# Side-chain edits in a nanobody against the S1 motif domain of Helicobacter pylori bS1

An exposed patch of valine-rich strands poses a chemical problem: a binder must cover small nonpolar side chains while satisfying the backbone groups and polar residues beside them. Here the patch belonged to the S1 motif domain of Helicobacter pylori small ribosomal subunit protein bS1, and the binder was a nanobody. All structures and binding effects described here were predicted by computation, not measured.

Target sequence: DSVIQGKVVSIKDFGVFINADGIDVLIKNEDLNPLKKDEIKIGQEITCVVVAIEKSNNKVRASVH

Starting nanobody: QVQLVESGGGLVQAGGSLRLSCGASGTISSMLVMGWYRQASGKQRELVASIYSDGNTLYADSVKGRFTISRDNAKNTVYLQMNSLKPEDTAVYYCKATQRYDYGLVKYWGQGTQVTVSS

Predicted complex (target, then binder):
């Protein structure tokens, strides 16, 4: 699906990882706006749009906007 | 391809209400997320509200409880109901839509509609 919802599992300097049905999804800092990174908590639900999928290694990147 | 046209802006007194509409030339059911942004004079454009194709919404803190975003796929239209307006809401409001296209995302912007809230 191109729209996904997941829970924050880790917060890194370059972005936030969420888990959506067992798949880890990276939301880079630039893709978090208008969410404020310093207010994001582990376990928080985030809805986002898939930007890219690297099928060879199952890496997914997404954007809140 | 897709054109977005905003309407419903204008001059309103503080405490009043306005409803913005964003009509699309193509079907909005294919849009992953649609939203409203605003830009006040001398400031950067900021997100006001978004609505995703799954029905989830996101609001800026400054408008929560006062603004409501909705979409009507049959009319190819996205709405922003703005209640309890404040002078700080004065801005040009822009509609944005994001669509999946093959290997990436395509983003469309409207030309904007002015909202002016007088005290």
């Amino acid at each position: 699906d191109s729209v996904i919802q997941g829970k924050v599992v880790s917060i890194k300097d370059f972005g936030v990882f969420i888990n959506a049905d067992g798949i880890d999804v990276l939301i880079k800092n630039e893709d978090l706006n208008p969410l404020k990174k310093d207010e994001i908590k582990i376990g928080q639900e985030i809805t986002c749009v898939v930007v890219a999928i690297e099928k060879s290694n199952n890496k997914v990147r997404a954007s809140v906007h | 391809q897709v054109q977005l046209v905003e309407s419903g802006g204008g001059l309103v007194q503080a405490g009043g209400s306005l409803r913005l509409s964003c009509g699309a030339s193509g079907t909005i059911s294919s849009m992953l997320v649609m939203g409203w942004y605003r830009q006040a004079s001398g400031k950067q454009r900021e997100l006001v509200a978004s609505i995703y194709s799954d029905g989830n919404t996101l609001y800026a803190d400054s408008v929560k409880g006062r603004f409501t975003i909705s979409r009507d796929n049959a009319k190819n239209t996205v709405y922003l109901q703005m209640n309890s307006l404040k002078p700080e809401d004065t801005a040009v409001y822009y509609c944005k839509a994001t669509q999946r296209y093959d290997y990436g995302l395509v983003k469309y912007w409207g030309q904007g509609t002015q909202v002016t809230v007088s005290s």

Numbering runs sequentially along each chain, without an antibody scheme, and residues belong to the binder unless assigned to the target.

In the starting model, L32, Y52, D54 and L105 lay over the target's valines V3, V49 and V51, while L47 and L58 met the target loop around P34. Y52 and R100 formed hydrogen bonds to the target backbone.

## S53M

The CDR2 edit S53M ranked better than the starting design. Methionine, like serine, only grazed target V3, so direct contact did not explain the gain. Elsewhere, K96 came to rest against target H65 and K107 gained a hydrogen bond to target S63, suggesting a small shift in the fit. This candidate became the best design so far.

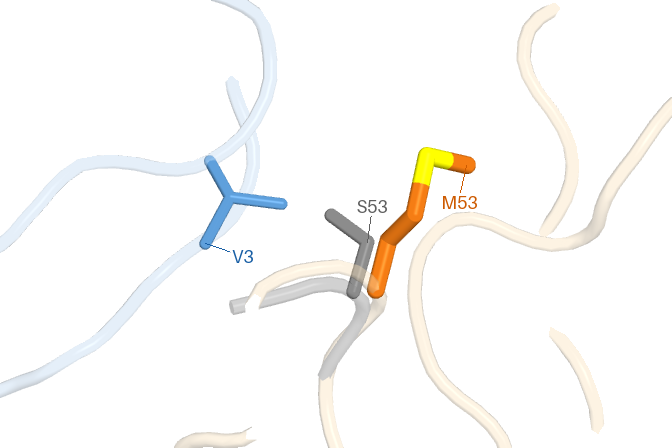
S53M beside target V3, with the old side chain in gray, the new one in orange and target residues in blue. Only one of the repeated predictions is pictured each time, with dashes for its possible hydrogen bonds; some don't hold up in repeat predictions, and the text doesn't count them.

## Y52F/D54L

Computed binding fell sharply with Y52F/D54L in CDR2. Y52 had lain against target V3, T47, C48, V49 and V64 and hydrogen-bonded to the backbone of T47 and V64, while D54 had rested on target V3. The candidate could not be placed reliably. Phenylalanine lacks tyrosine's hydroxyl, a plausible cause, but the leucine may also have contributed. Both edits were discarded.

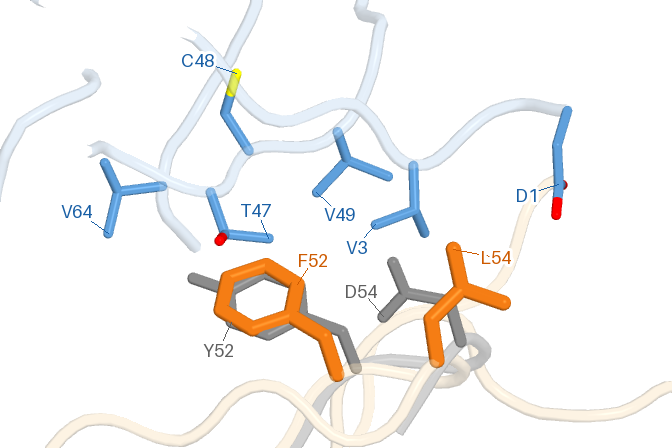
Y52F/D54L with target V3, T47, C48, V49 and V64.

## L105N/K107T

The CDR3 pair L105N/K107T was predicted to impair binding. Asparagine traded leucine's nonpolar contact with target V51 for a hydrogen bond to the backbone of target V50. The short threonine made no lasting contact, whereas lysine had bonded to target S63 and the H65 backbone. K96 also left target H65. The new bond apparently did not offset these losses, and neither edit was kept.

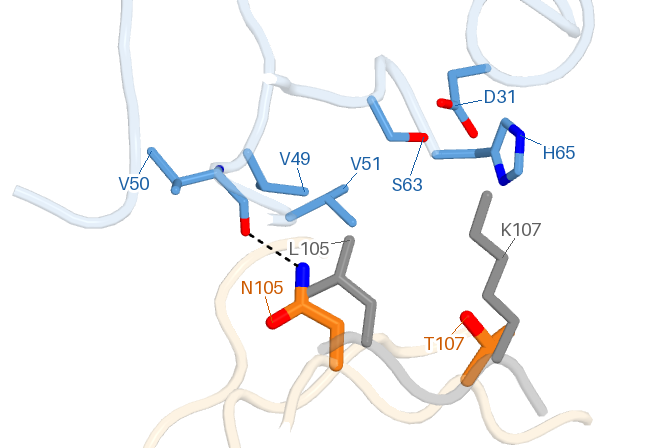
L105N/K107T with target V49, V50, V51, S63 and H65.

## T98A

T98A ranked far worse than the best design so far. This CDR3 threonine had only brushed target V49 and H65, yet the alanine candidate had no dependable binding arrangement. Such light contacts did not account for the drop, though threonine's hydroxyl and branched shape may have supported the loop. T98 was retained.

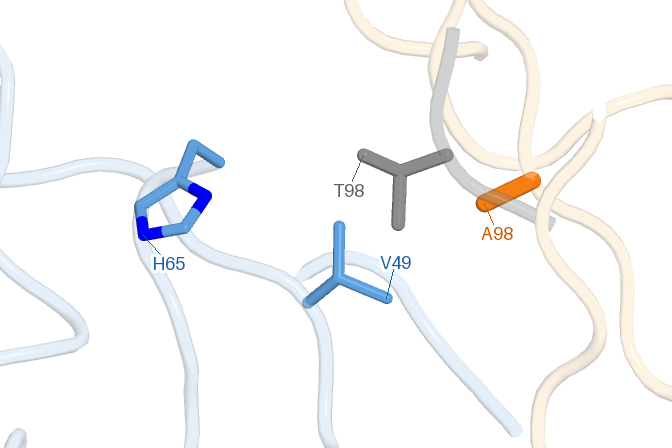
T98A near target V49 and H65.

## Y52F/L105A

With Y52F/L105A, computed binding went down steeply. The edits removed the hydroxyl that had reached the target's T47 and V64 backbone and most of the side chain that had covered target V51. No convincing complex emerged. Either loss could have been responsible, since neither edit was tested alone, and the pair was dropped.

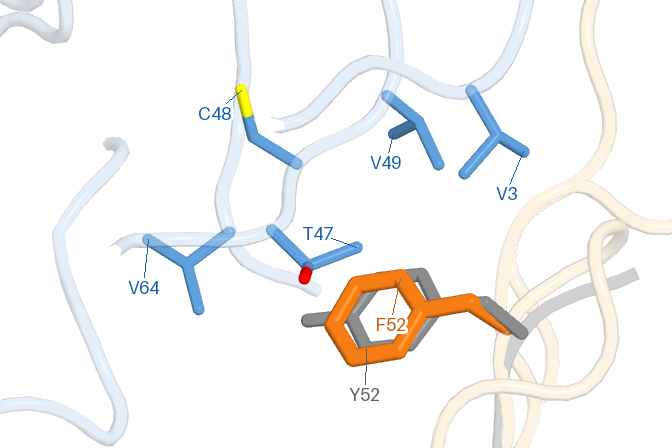
Y52F laid onto the earlier design's pose, with target V3, T47, C48, V49 and V64.

## M34Q

Computed binding went down with M34Q in CDR1. Methionine had touched target H65 lightly, and glutamine kept no stable target contact. K107 gained a hydrogen bond to that histidine, but V33 lost its contact with it, and Y37 and S50 lost their hydrogen bonds to it. This position usually points into the nanobody core, so a polar replacement may have disturbed the surface holding the histidine. Methionine stayed.

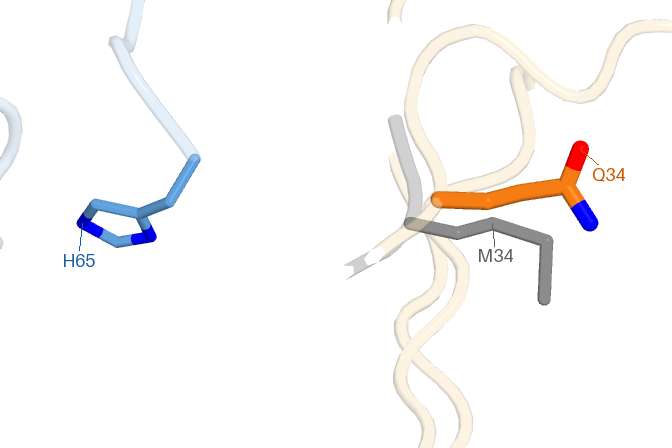
M34Q beside target H65.

## L105Y

L105Y was predicted to impair binding severely. Leucine had fitted against target V51, whereas the tyrosine candidate found no well-defined position on the target. A long, rigid aromatic side chain was possibly a poor match for the space beside that valine. The edit was not adopted.

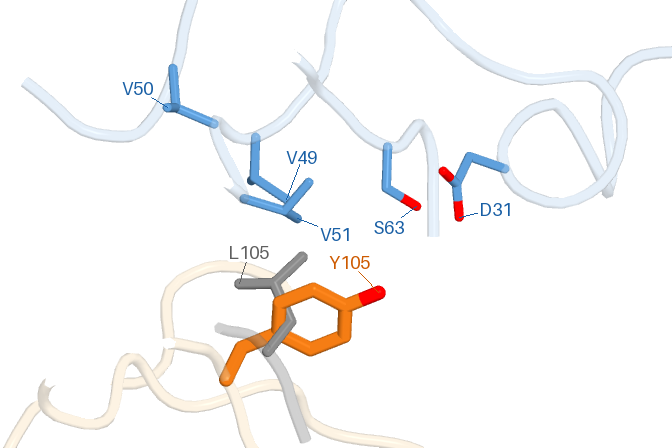
L105Y with target D31, V49, V50, V51 and S63.

## K96T

The candidate carrying K96T ranked much worse. Lysine, at the base of CDR3, had leaned against target H65, and with threonine the placement of the binder became uncertain. A short, branched side chain probably could not reach the histidine ring as lysine had. The edit was set aside.

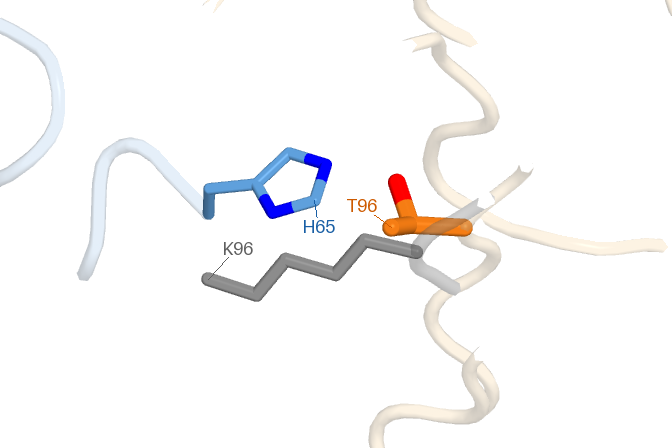
K96T near target H65.

## M34S

M34S ranked worse, and methionine was again retained. Its slight contact with target H65 gave way to a complex too uncertain to interpret. Serine and glutamine differ in size but are both polar, so the results together suggested a need for nonpolar bulk here, perhaps to support neighbouring binder residues.

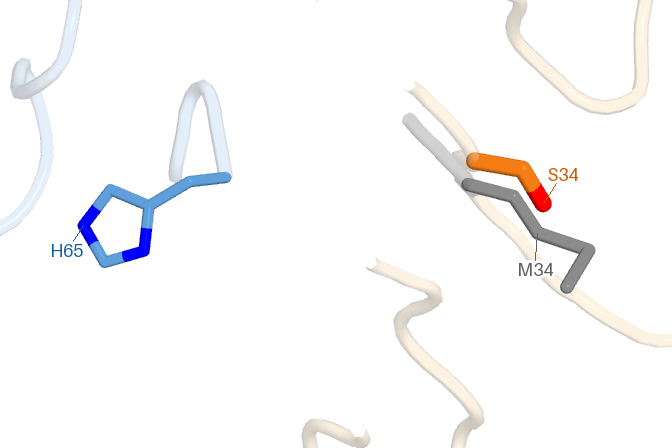
M34S near target H65.

## D54N

D54N was predicted to improve binding. Asparagine lay against target V3 as aspartate had, and nearby N56 gained a hydrogen bond to target T47. A neutral amide is easier to shield from water than a carboxylate, which may have suited this CDR2 position beside a valine. The best design so far now carried S53M/D54N.

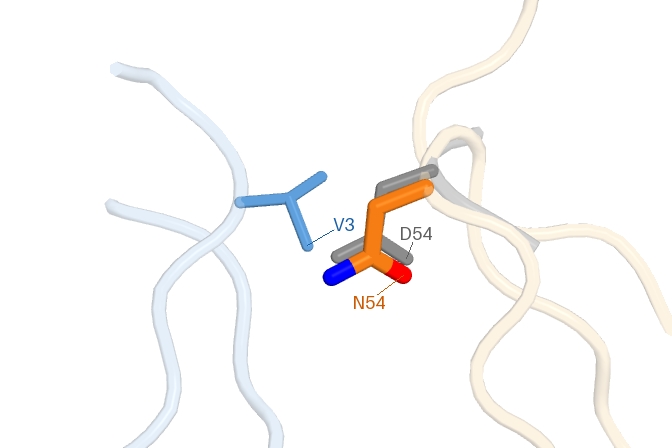
D54N beside target V3.

## Y52H/T98S

Y52H/T98S sent computed binding far down. Y52 had covered the target's strand surface and bonded to its T47 and V64 backbone, and T98 by now bonded to the backbone of target H65. The candidate yielded no trustworthy model of the complex. Histidine has less reach than tyrosine, and serine keeps threonine's hydroxyl but loses its methyl group. Either could have mattered, and neither was carried forward.

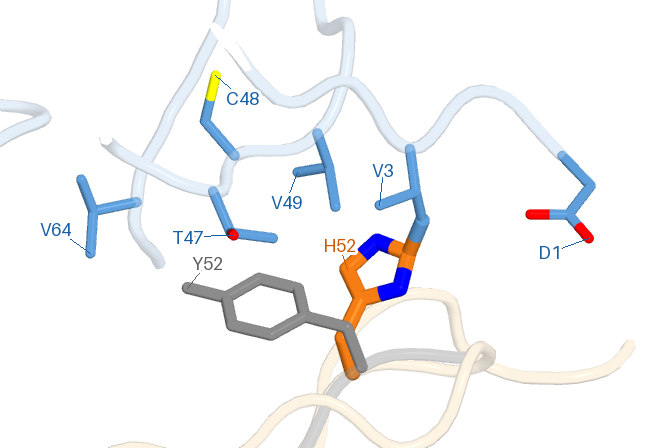
Y52H with target V3, T47, C48, V49 and V64.

## L32I

The CDR1 edit L32I ranked worse than the best design so far. Isoleucine kept leucine's contacts with target S2 and V49 but not with target V3. V33 left target V49, and R100 lost its hydrogen bond to the target's V51 backbone while settling against target V50. Branching closer to the backbone may have shifted the loop unfavourably in this setting. The candidate was not kept.

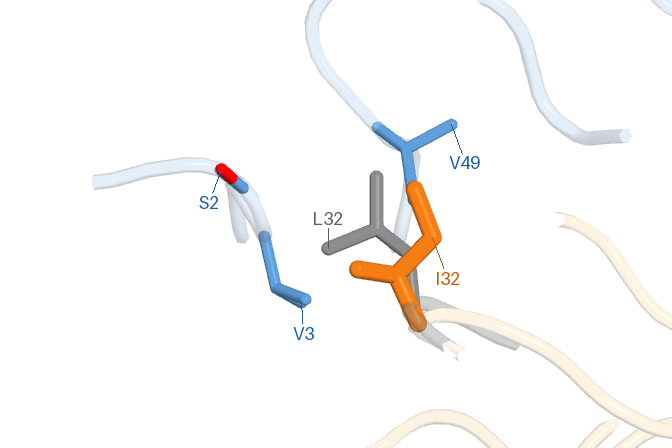
L32I with target S2, V3 and V49.

## L105V

Computed binding dropped heavily with L105V, which was discarded. Valine still touched target V51, but V33, Y37 and S50 all lost their hold on target H65, even as K107 gained a hydrogen bond to it. The shorter side chain may have altered how CDR3 sat on the target. Nonpolar character alone did not appear sufficient here.

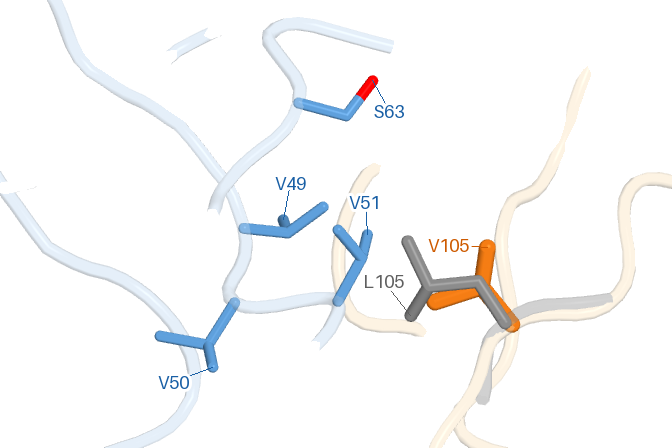
L105V with target V49, V50, V51 and S63.

## L32A

L32A left computed binding essentially unchanged. Alanine kept the contact with target V49 but gave up target S2 and V3. R100 moved against target S2 and V50, perhaps compensating, and lost its bond to the target's V51 backbone. Losing the V3 contact was therefore unlikely to be the whole reason isoleucine had ranked worse. The best design so far was unchanged.

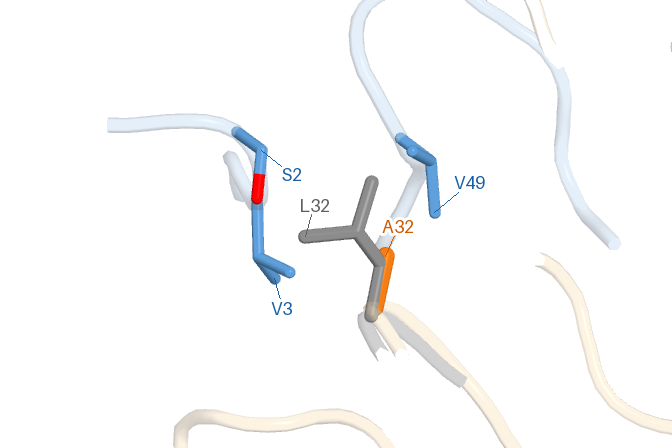
L32A with target S2, V3 and V49.

## L105E

L105E ranked far worse and was rejected. With glutamate replacing the leucine that had covered target V51, no reliable binding mode was found. A carboxylate would be costly to bury against valine. Taken together, the candidates edited here suggested that both leucine's shape and its nonpolar surface mattered.

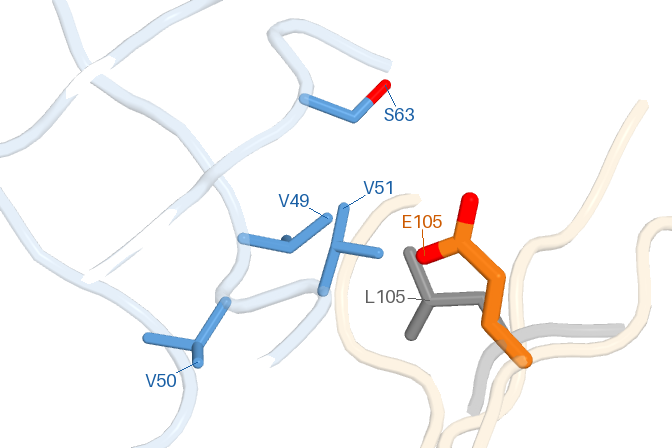
L105E laid onto the earlier design's pose, with target V49, V50, V51 and S63.

## L32I/K96H

Computed binding went up with L32I/K96H, and both edits were kept. Isoleucine this time maintained leucine's contacts with target S2, V3 and V49, and histidine took over lysine's contact with target H65. As with L32I alone, V33 left target V49, and R100 exchanged its bond to the target's V51 backbone for contact with target V50.

Because L32I alone had ranked worse on the same background, K96H made the difference between those candidates, possibly through ring-to-ring contact with the target histidine. K96H was not tested alone, so any benefit from isoleucine remained unknown.

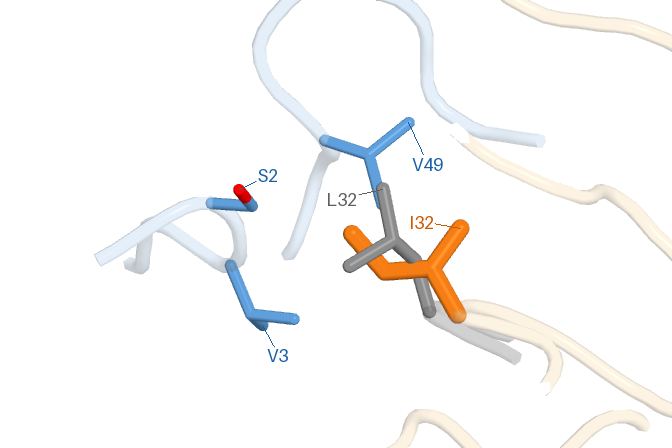
L32I with target S2, V3 and V49.

## The resulting design

The best design overall carried L32I/S53M/D54N/K96H. It ranked far better than the start, and its interface was predicted with moderate confidence.

Final nanobody: QVQLVESGGGLVQAGGSLRLSCGASGTISSMIVMGWYRQASGKQRELVASIYMNGNTLYADSVKGRFTISRDNAKNTVYLQMNSLKPEDTAVYYCHATQRYDYGLVKYWGQGTQVTVSS

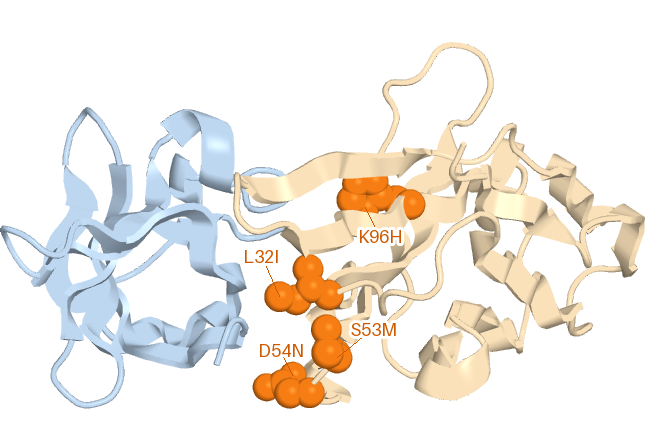
The whole final complex, with the target in pale blue, the binder in pale orange and side chains that differ from the start as orange spheres.

## What the predictions favored at this site

The predictions favored nonpolar cover over the target's valines, with hydrogen bonds around it. Tyrosine at binder position 52 supplied both, and every candidate replacing it ranked far worse, although always alongside another edit. Leucine at 105 best suited target V51. Position 32, over target V49, tolerated alanine, while isoleucine's outcome depended on position 96. Near target V3, methionine was preferred to serine at 53, and neutral asparagine to aspartate at 54.

Target H65 formed another focus, enclosed by V33, H96 and T98 and hydrogen-bonded by Y37, S50 and, through its backbone, K107. At the margins, Y37, L47 and L58 covered the target's P34–L35 loop, N56 bonded to target Q5 and T47, and R100 bonded to the target's V50 backbone.

The predictions argued against shortened, aromatic or charged replacements for L105, polar residues at 34, threonine at 96 and trimming T98. They favored preserving the residues around target H65, even those whose direct contacts looked slight.